Researcher: The target is an SmpA/OmlA family protein from Chryseolinea, and the binder is an antibody Fv. Here are the sequences.

Target: MRTLPLIIGVFLAWNSVGQPMQDKHRPQFYDSTLNGLRLRDRASIERIMGITDNIVDHETEQTEIVNESGNQLLTMIFHPGDVINEFSEFKIEYNKERKLPKFRIYEKEFITGKGIRLGITKEQLLKTLGEPKEKKQDAWLYYYKQKNGLLYFGNYYFKDEMLDGFWFGEEYP

Starting binder, heavy then light chain: VH: EVQLVESGGGLVQPGGSLRLSCAASGFTLRYRFMHWVRQAPGKGLEWLGEIYARFGVTDYADSVKGRFTISADTSKNTAYLQMNSLRAEDTAVYYCARLEILEGPLVILYWGQGTLVTVSS VL: DIQMTQSPSSLSASVGDRVTITCRASQDIEDYLAWYQQKPGKAPKLLIYSADSLQSGVPSRFSGSGSGTDFTLTISSLQPEDFATYYCQQQYDDIYTFGQGTKVEIK

How does the starting design sit?

Modeller: Bear in mind that every structure and every binding outcome discussed here comes from computation; none is a laboratory measurement. Residue numbers simply count along each chain.

In the model, the heavy chain does most of the work on a face built largely of strands. Heavy-chain Glu50 pairs with target Lys145 and hydrogen-bonds to Tyr143. Heavy-chain Arg54 forms salt bridges with target Glu89 and Glu171, and heavy-chain Phe55 lies against Phe153 and Trp167. Heavy-chain Phe33, Leu99 and Leu106 cover Lys145, while Ile101 touches Gly149, Tyr172 and Pro173. The light chain adds acidic residues near target Lys133, Lys145 and Lys147.

Researcher: Trial 1 puts histidine in place of heavy-chain Ile101 and phenylalanine in place of heavy-chain Leu106, both in CDR-H3. Good idea or bad idea for binding?

Modeller: Good idea; predicted affinity rises, and both edits are carried forward. Phe106 keeps Lys145 and Pro173 and adds Gly149. His101 keeps only Gly149, and the backbone bond from heavy-chain Gly104 to Gly149 disappears. The larger aromatic side chain at 106 may outweigh those losses, but the edits aren't separated.

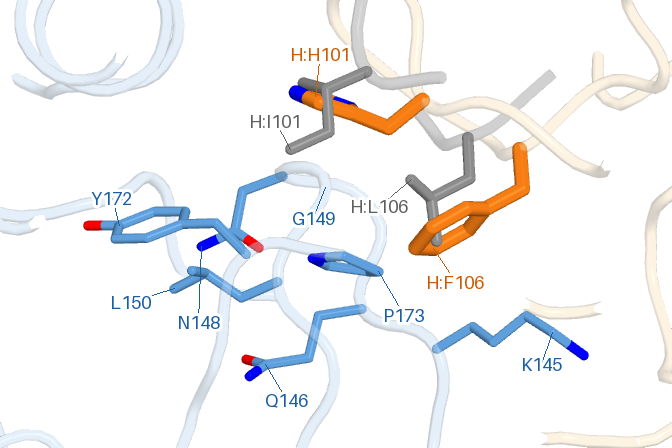
Heavy-chain Leu106 to phenylalanine and Ile101 to histidine near target Lys145, Gly149 and Pro173, with old side chains gray, new ones orange and target residues blue. Only one of the repeated predictions is pictured each time, with dashes for its possible hydrogen bonds; only those that persist from model to model count as bonds in the text.

Researcher: Trial 2 changes CDR-H2, with leucine in place of both heavy-chain Tyr52 and Val57, plus aspartate in place of Glu103 in CDR-H3. Is binding diminished?

Modeller: Yes, it is predicted to be diminished, so the best design so far stands. Tyr52 touches target Leu151 and Glu171 and hydrogen-bonds to Glu171; Leu52 keeps only Leu151. Leucine has no polar group to replace that bond, a likely part of the loss. Leu57 swaps contact with Lys133 for Glu134, and residue 103 has no steady contact either way.

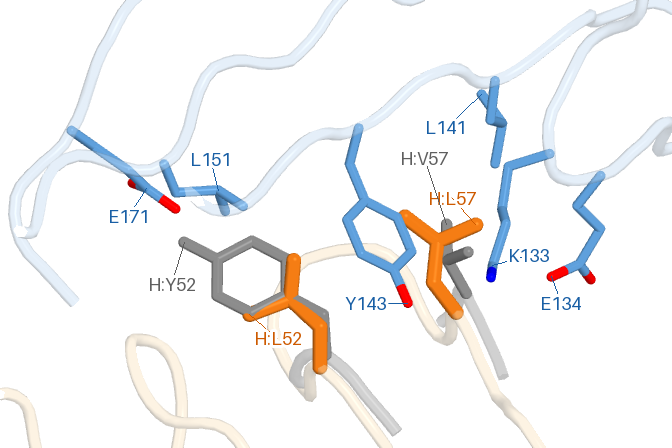
Leucine in place of heavy-chain Val57 and Tyr52, near target Leu141, Tyr143, Leu151 and Glu171.

Researcher: Trial 3 keeps Tyr52 but again has leucine for heavy-chain Val57 and aspartate for Glu103, now with valine for heavy-chain Leu109. Is it worth synthesizing for tighter binding?

Modeller: No, it probably binds worse, and nothing is carried forward. Leu57 still covers target Leu141 and Tyr143 but leaves Lys133. Positions 103 and 109 make no steady contact before or after. Leucine's extra bulk may fit poorly at 57, though the contacts give only a thin explanation.

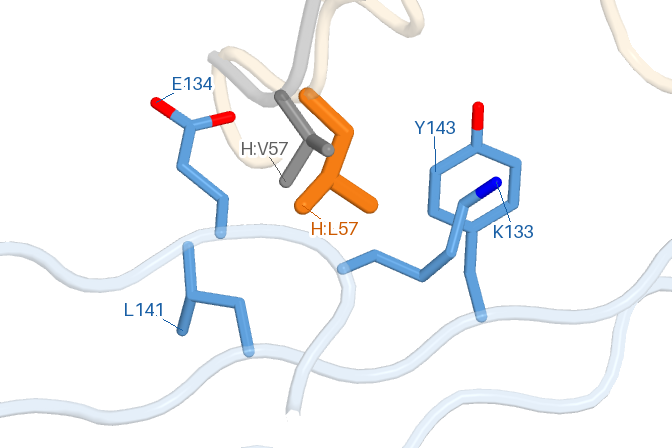
Leucine in place of heavy-chain Val57, near target Lys133, Glu134, Leu141 and Tyr143.

Researcher: Trial 4 has isoleucine in place of heavy-chain Tyr52 and phenylalanine in place of light-chain Tyr32, in CDR-L1. Does that leave binding unchanged?

Modeller: No, predicted binding goes down, and by a lot; the edits are dropped. Ile52 keeps Leu151 but loses Glu171, including the hydrogen bond, which a purely greasy side chain can't make. Light-chain Phe32 has little left of its contact with Lys147. Heavy-chain Arg32 and Glu50 also lose hydrogen bonds, to Pro173's backbone and to Tyr143, so the damage spreads beyond the edited positions.

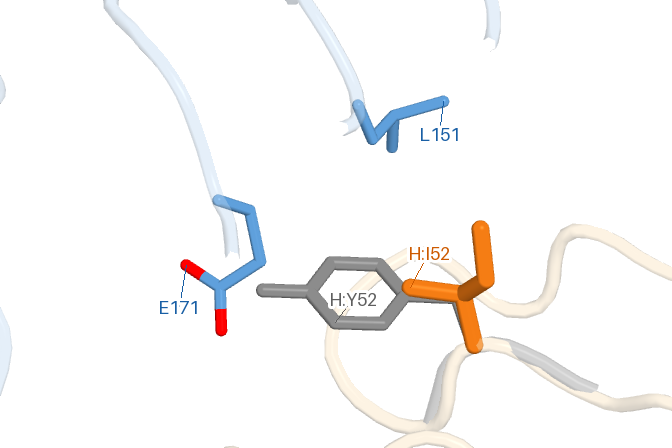
Isoleucine in place of heavy-chain Tyr52, near target Leu151 and Glu171, with the old binder laid onto the new pose.

Researcher: Trial 5 has tyrosine in place of heavy-chain Phe33, in CDR-H1, and isoleucine in place of heavy-chain Phe55, in CDR-H2. Does it reduce how well the binder holds on?

Modeller: Yes, the hold is predicted to be much weaker, and the best design so far stays. Phe33 touches target Tyr143, Lys145 and Leu151; Phe55 lies on Phe153 and Trp167. The model finds no trustworthy placement for the variant, so its new contacts can't be read. Losing an aromatic ring beside Trp167 may contribute, but the edits came together.

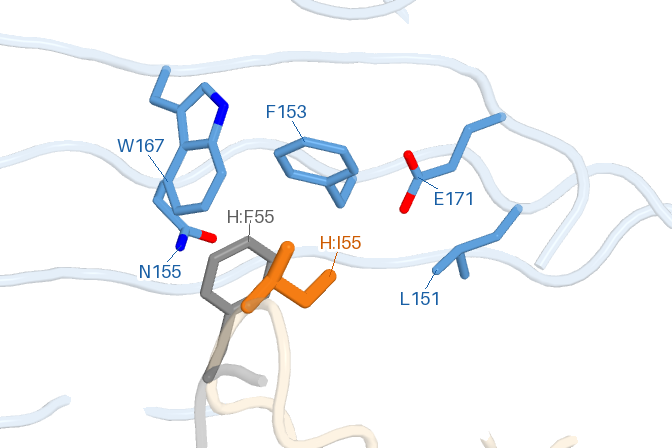
Isoleucine in place of heavy-chain Phe55, near target Phe153 and Trp167.

Researcher: Trial 6 has glutamine in place of heavy-chain His101 and tryptophan in place of light-chain Tyr96, in CDR-L3. Does it bring about stronger binding than the best design so far?

Modeller: No, binding is expected to weaken, so neither edit is kept. Gln101 actually adds target Tyr172 to Gly149, and the Gly104 backbone bond to Gly149 returns. On the light chain, Trp96 loses Tyr96's hydrogen bond to Lys145, and Asp94 loses its salt bridge there. Tryptophan lacks tyrosine's hydroxyl, which may explain the first loss.

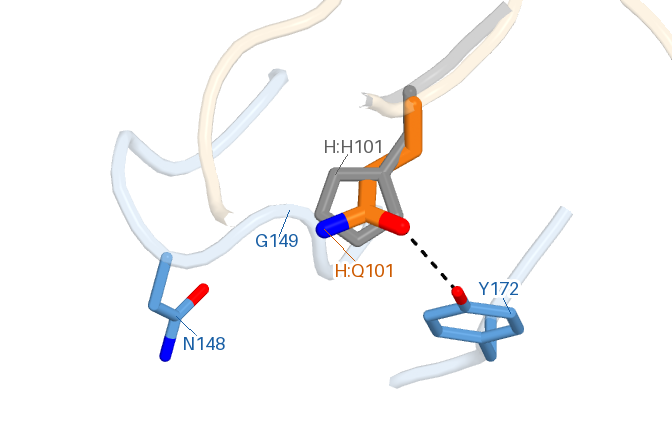
Glutamine in place of heavy-chain His101, near target Asn148, Gly149 and Tyr172.

Researcher: Trial 7 covers three heavy-chain positions: asparagine for Arg32, glutamate for Phe33 and isoleucine for Phe106. Good idea or bad?

Modeller: Bad idea; predicted binding drops sharply, and the edits are set aside. Arg32 hydrogen-bonds to Pro173's backbone, Phe33 covers Tyr143, Lys145 and Leu151, and Phe106 covers Lys145, Gly149 and Pro173. The variant has no reliable pose to compare. A charged glutamate facing Leu151 could be costly, but three edits at once hide the cause.

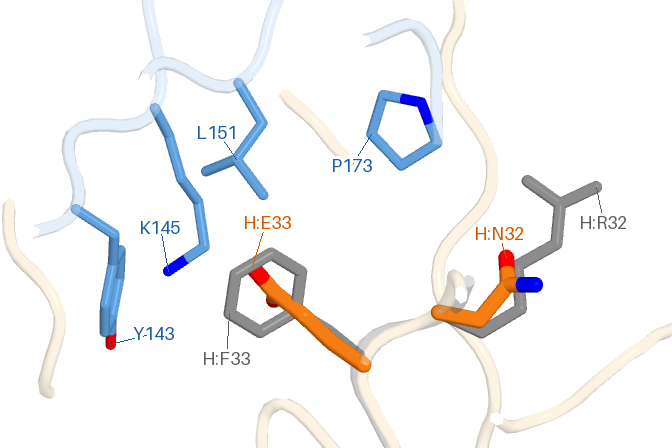
Glutamate in place of heavy-chain Phe33 and asparagine in place of Arg32, near target Tyr143, Lys145, Leu151 and Pro173, with the variant laid onto the earlier design's pose.

Researcher: Trial 8 has glutamine in place of heavy-chain Glu50 and lysine in place of light-chain Glu30, in CDR-L1. Is binding diminished?

Modeller: Yes, diminished, by prediction, and the best design so far is unchanged. Gln50 hydrogen-bonds to both Tyr143 and Lys145 but gives up the salt bridge to Lys145. Light-chain Glu30 bonds to target His25 and pairs with Lys147; Lys30 does neither. Both edits remove negative charge opposite target lysines, a plausible reason for the decline.

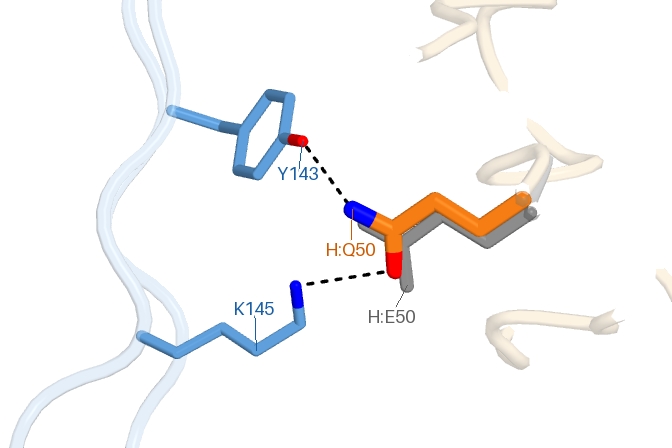
Glutamine in place of heavy-chain Glu50, near target Tyr143 and Lys145.

Researcher: Trial 9 has leucine in place of heavy-chain Arg32 and tyrosine in place of heavy-chain Arg54. Worth synthesizing?

Modeller: No, it probably binds far worse, and both arginines stay. Arg32 holds Pro173's backbone, and Arg54 pairs with Glu89 and Glu171 while touching Trp167. No dependable pose emerges for the variant. Tyrosine carries no positive charge for those two glutamates, which likely hurts, though Leu32 may share the blame.

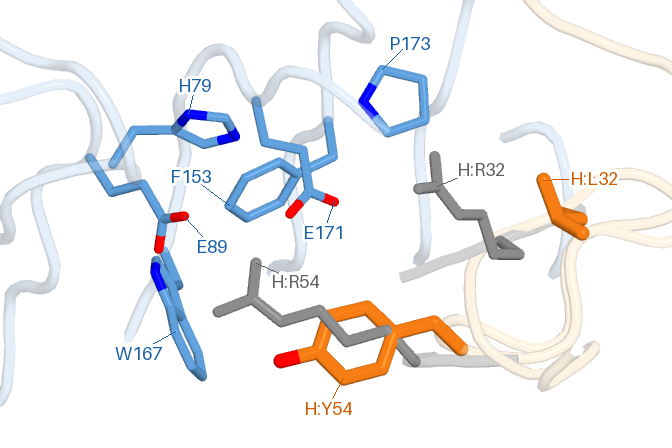
Tyrosine in place of heavy-chain Arg54 and leucine in place of Arg32, near target Glu89, Trp167, Glu171 and Pro173.

Researcher: Trial 10 has lysine in place of heavy-chain Arg54, tyrosine in place of heavy-chain Leu99 and serine in place of light-chain Asp31. Does that leave binding unchanged?

Modeller: No, predicted binding falls a long way, so the edits go no further. Lys54 keeps both salt bridges but loses Trp167, perhaps because its side chain offers less surface than arginine's. Tyr99 loses Leu99's contact with Lys145. Light-chain residue 31 has no steady contact either way, yet nearby Glu30 loses its salt bridge to Lys147.

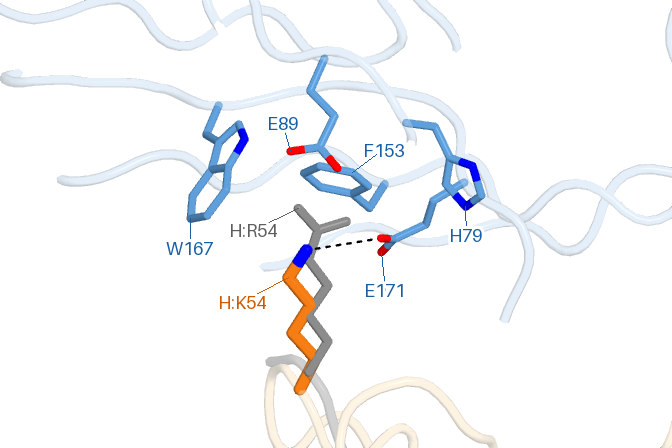
Lysine in place of heavy-chain Arg54, near target Glu89, Trp167 and Glu171.

Researcher: Trial 11 has tyrosine for heavy-chain Glu50, arginine for heavy-chain Tyr52 and glutamine for heavy-chain Glu103. Does it reduce the hold on the target?

Modeller: Yes, the hold is predicted to be greatly reduced, and the best design so far remains. The original Glu50 serves Tyr143 and Lys145, and Tyr52 serves Leu151 and Glu171. The variant's pose is too uncertain to show what replaces them. Losing Glu50's negative charge near Lys145 is one likely factor.

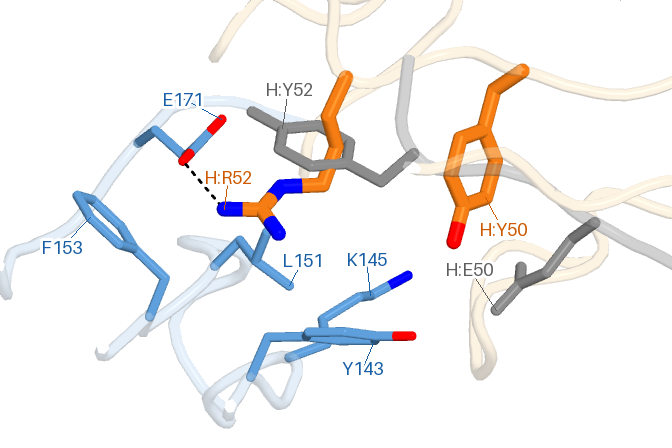
Arginine in place of heavy-chain Tyr52 and tyrosine in place of Glu50, near target Tyr143, Lys145, Leu151 and Glu171.

Researcher: Trial 12 has lysine for heavy-chain Arg32, isoleucine for heavy-chain Phe33 and valine for heavy-chain His101. Does stronger binding result?

Modeller: Yes, stronger binding is predicted, and all three edits join the best design so far. Lys32 keeps both the hydrogen bond to Pro173's backbone and the contact with that residue. Ile33 keeps Lys145 and Leu151 but leaves Tyr143, which Tyr52 now touches. Val101 adds Pro173 to Gly149, and the Gly104 backbone bond to Gly149 is present again. A greasy side chain at 101 plausibly suits Pro173 better than histidine, but credit can't be divided.

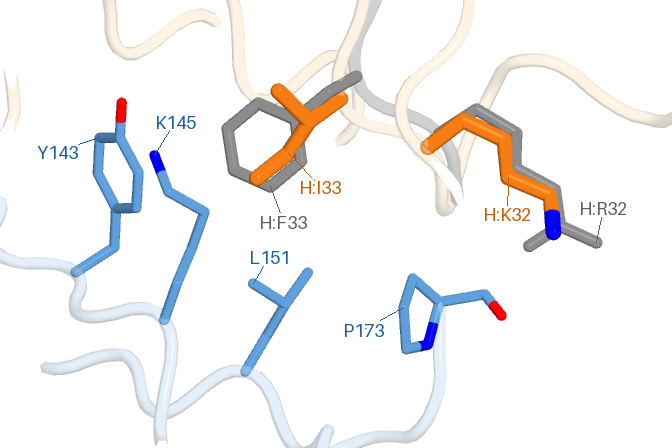
Isoleucine in place of heavy-chain Phe33 and lysine in place of Arg32, near target Tyr143, Lys145, Leu151 and Pro173.

Researcher: Trial 13 has phenylalanine in place of heavy-chain Gly104 and tryptophan in place of light-chain Tyr32. Good idea or bad?

Modeller: Bad idea; binding is predicted to drop, and neither edit is kept. Phe104 rests on target Asn148 but loses the backbone bond to Gly149, and heavy-chain Leu99 lets go of Lys145. Light-chain Trp32 still covers Lys147. The bulk added at 104 may be what disturbs this loop.

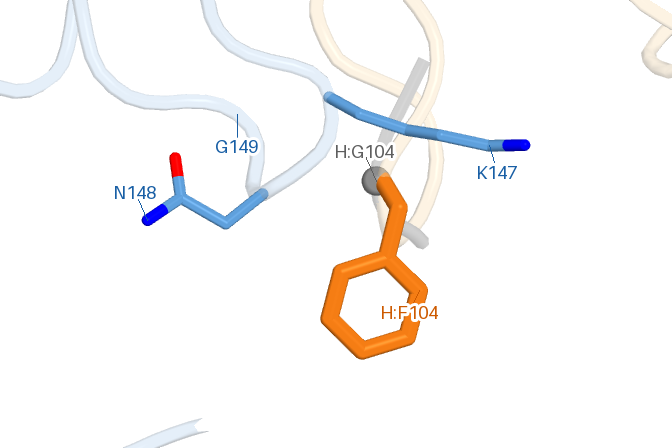
Phenylalanine in place of heavy-chain Gly104, near target Lys147, Asn148 and Gly149.

Researcher: Trial 14 has glutamate in place of heavy-chain Gly56, in CDR-H2, and asparagine in place of light-chain Asp94. Is binding diminished?

Modeller: No, it is predicted to be undiminished, but not improved either, so the best design so far stays as it was. The backbone of residue 56 bonds to target Lys136 in both versions. Asn94 trades the salt bridge to Lys133 for hydrogen bonds to Tyr143 and Lys145. Gains and losses may roughly cancel, since the Gly104 bond to Gly149 and the light-chain Tyr96 contact with Lys145 are lost.

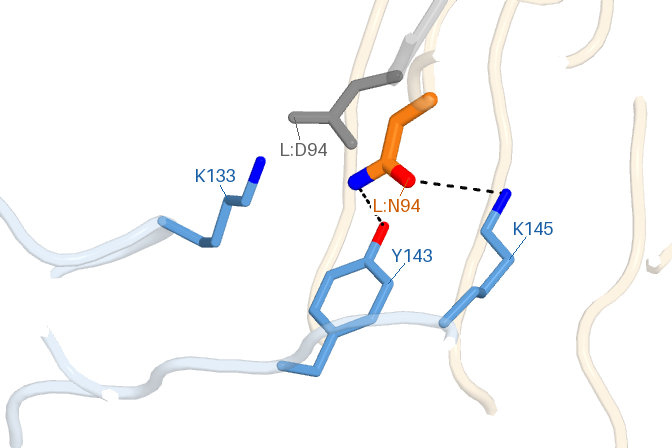
Asparagine in place of light-chain Asp94, near target Lys133, Tyr143 and Lys145.

Researcher: Trial 15 has lysine in place of heavy-chain Arg54, alanine in place of heavy-chain Gly56 and phenylalanine in place of light-chain Tyr32. Worth synthesizing?

Modeller: No, it probably binds worse, and the edits are left out. The edited positions keep their main contacts: Lys54 with Glu89 and Glu171, the residue 56 backbone with Lys136, and Phe32 with Lys147. The visible losses lie elsewhere, where heavy-chain Leu99 leaves Lys145 and light-chain Glu30 loses its salt bridge to Lys147. The contacts don't show which edit is responsible.

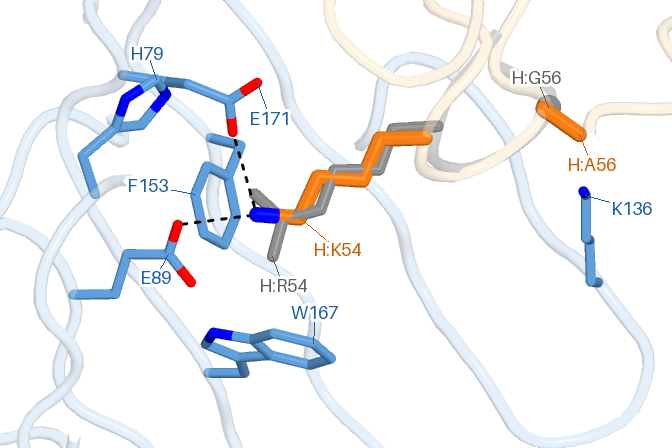
Lysine in place of heavy-chain Arg54 and alanine in place of Gly56, near target Glu89, Lys136, Trp167 and Glu171.

Researcher: Trial 16 has leucine in place of both heavy-chain Val57 and Thr58, and aspartate in place of light-chain Glu30. Does that leave binding unchanged?

Modeller: No, predicted binding goes down steeply, and the best design so far holds. Leu57 keeps Leu141 and Tyr143. Thr58 bonds to target Glu134 through both backbone and side chain, and Leu58 loses both bonds; its side chain has no polar group to offer. Light-chain Asp30 pairs with Lys24 instead of Lys147 and gives up His25.

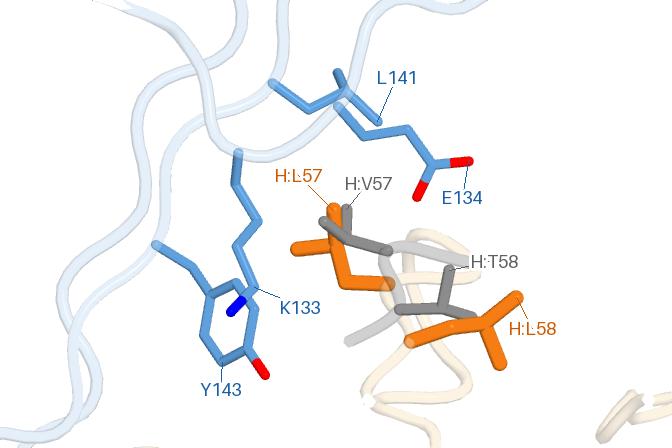
Leucine in place of heavy-chain Val57 and Thr58, near target Lys133, Glu134, Leu141 and Tyr143.

Researcher: Trial 17 has aspartate in place of heavy-chain Glu50, valine in place of light-chain Glu30 and phenylalanine in place of light-chain Tyr32. Does it reduce the hold?

Modeller: Yes, the hold is predicted to be much reduced, and nothing is carried forward. Asp50 keeps the salt bridge to Lys145 but loses the hydrogen bond to Tyr143, perhaps because its side chain is shorter. Val30, uncharged, loses both His25 and Lys147. Phe32 still covers Lys147.

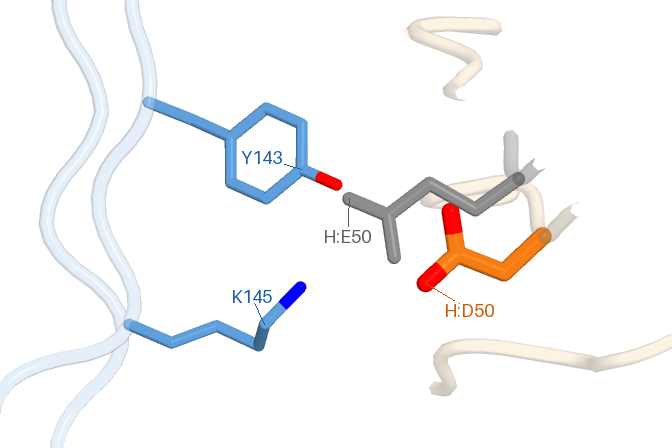
Aspartate in place of heavy-chain Glu50, near target Tyr143 and Lys145.

Researcher: Which design is the overall best, then?

Modeller: The one from trial 12. It differs from the start at four heavy-chain positions: Lys32, Ile33, Val101 and Phe106. It is predicted to bind far better than the start, with a confident modelled interface.

Final binder, heavy then light chain: VH: EVQLVESGGGLVQPGGSLRLSCAASGFTLRYKIMHWVRQAPGKGLEWLGEIYARFGVTDYADSVKGRFTISADTSKNTAYLQMNSLRAEDTAVYYCARLEVLEGPFVILYWGQGTLVTVSS VL: DIQMTQSPSSLSASVGDRVTITCRASQDIEDYLAWYQQKPGKAPKLLIYSADSLQSGVPSRFSGSGSGTDFTLTISSLQPEDFATYYCQQQYDDIYTFGQGTKVEIK

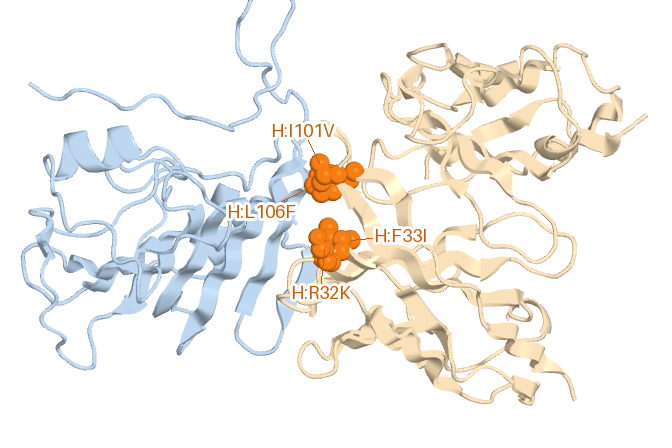
The whole final complex, with the target pale blue, the binder pale orange and the side chains that differ from the start as orange spheres.

Researcher: What does this target want from a binder?

Modeller: The predictions favor matching its charges first. Heavy-chain position 50 wants glutamate, for Lys145 and Tyr143 together; glutamine, tyrosine and aspartate all appear in weaker variants. Position 54 favors arginine facing Glu89 and Glu171, since both trials with lysine fall short even with the salt bridges kept. Light-chain position 30 favors glutamate, near His25 and Lys147.

Next come shape and polarity. Heavy-chain Tyr52 combines a greasy contact on Leu151 with a hydrogen bond to Glu171, and leucine, isoleucine and arginine all accompany losses. Keep Phe55 by Trp167, valine at 57, Thr58 by Glu134 and the small Gly104 by Gly149. At 32, a long basic side chain reaching Pro173 looks best; at 33, a greasy one without added polarity or charge. Position 101 seems to favor compact and greasy, and 106 phenylalanine.

Light-chain position 94 looks more tolerant, as asparagine there, alongside glutamate at heavy-chain 56, costs nothing overall. Most edits came in groups, so these are leanings for single positions, not proofs, and whether any of these designs really binds remains unknown.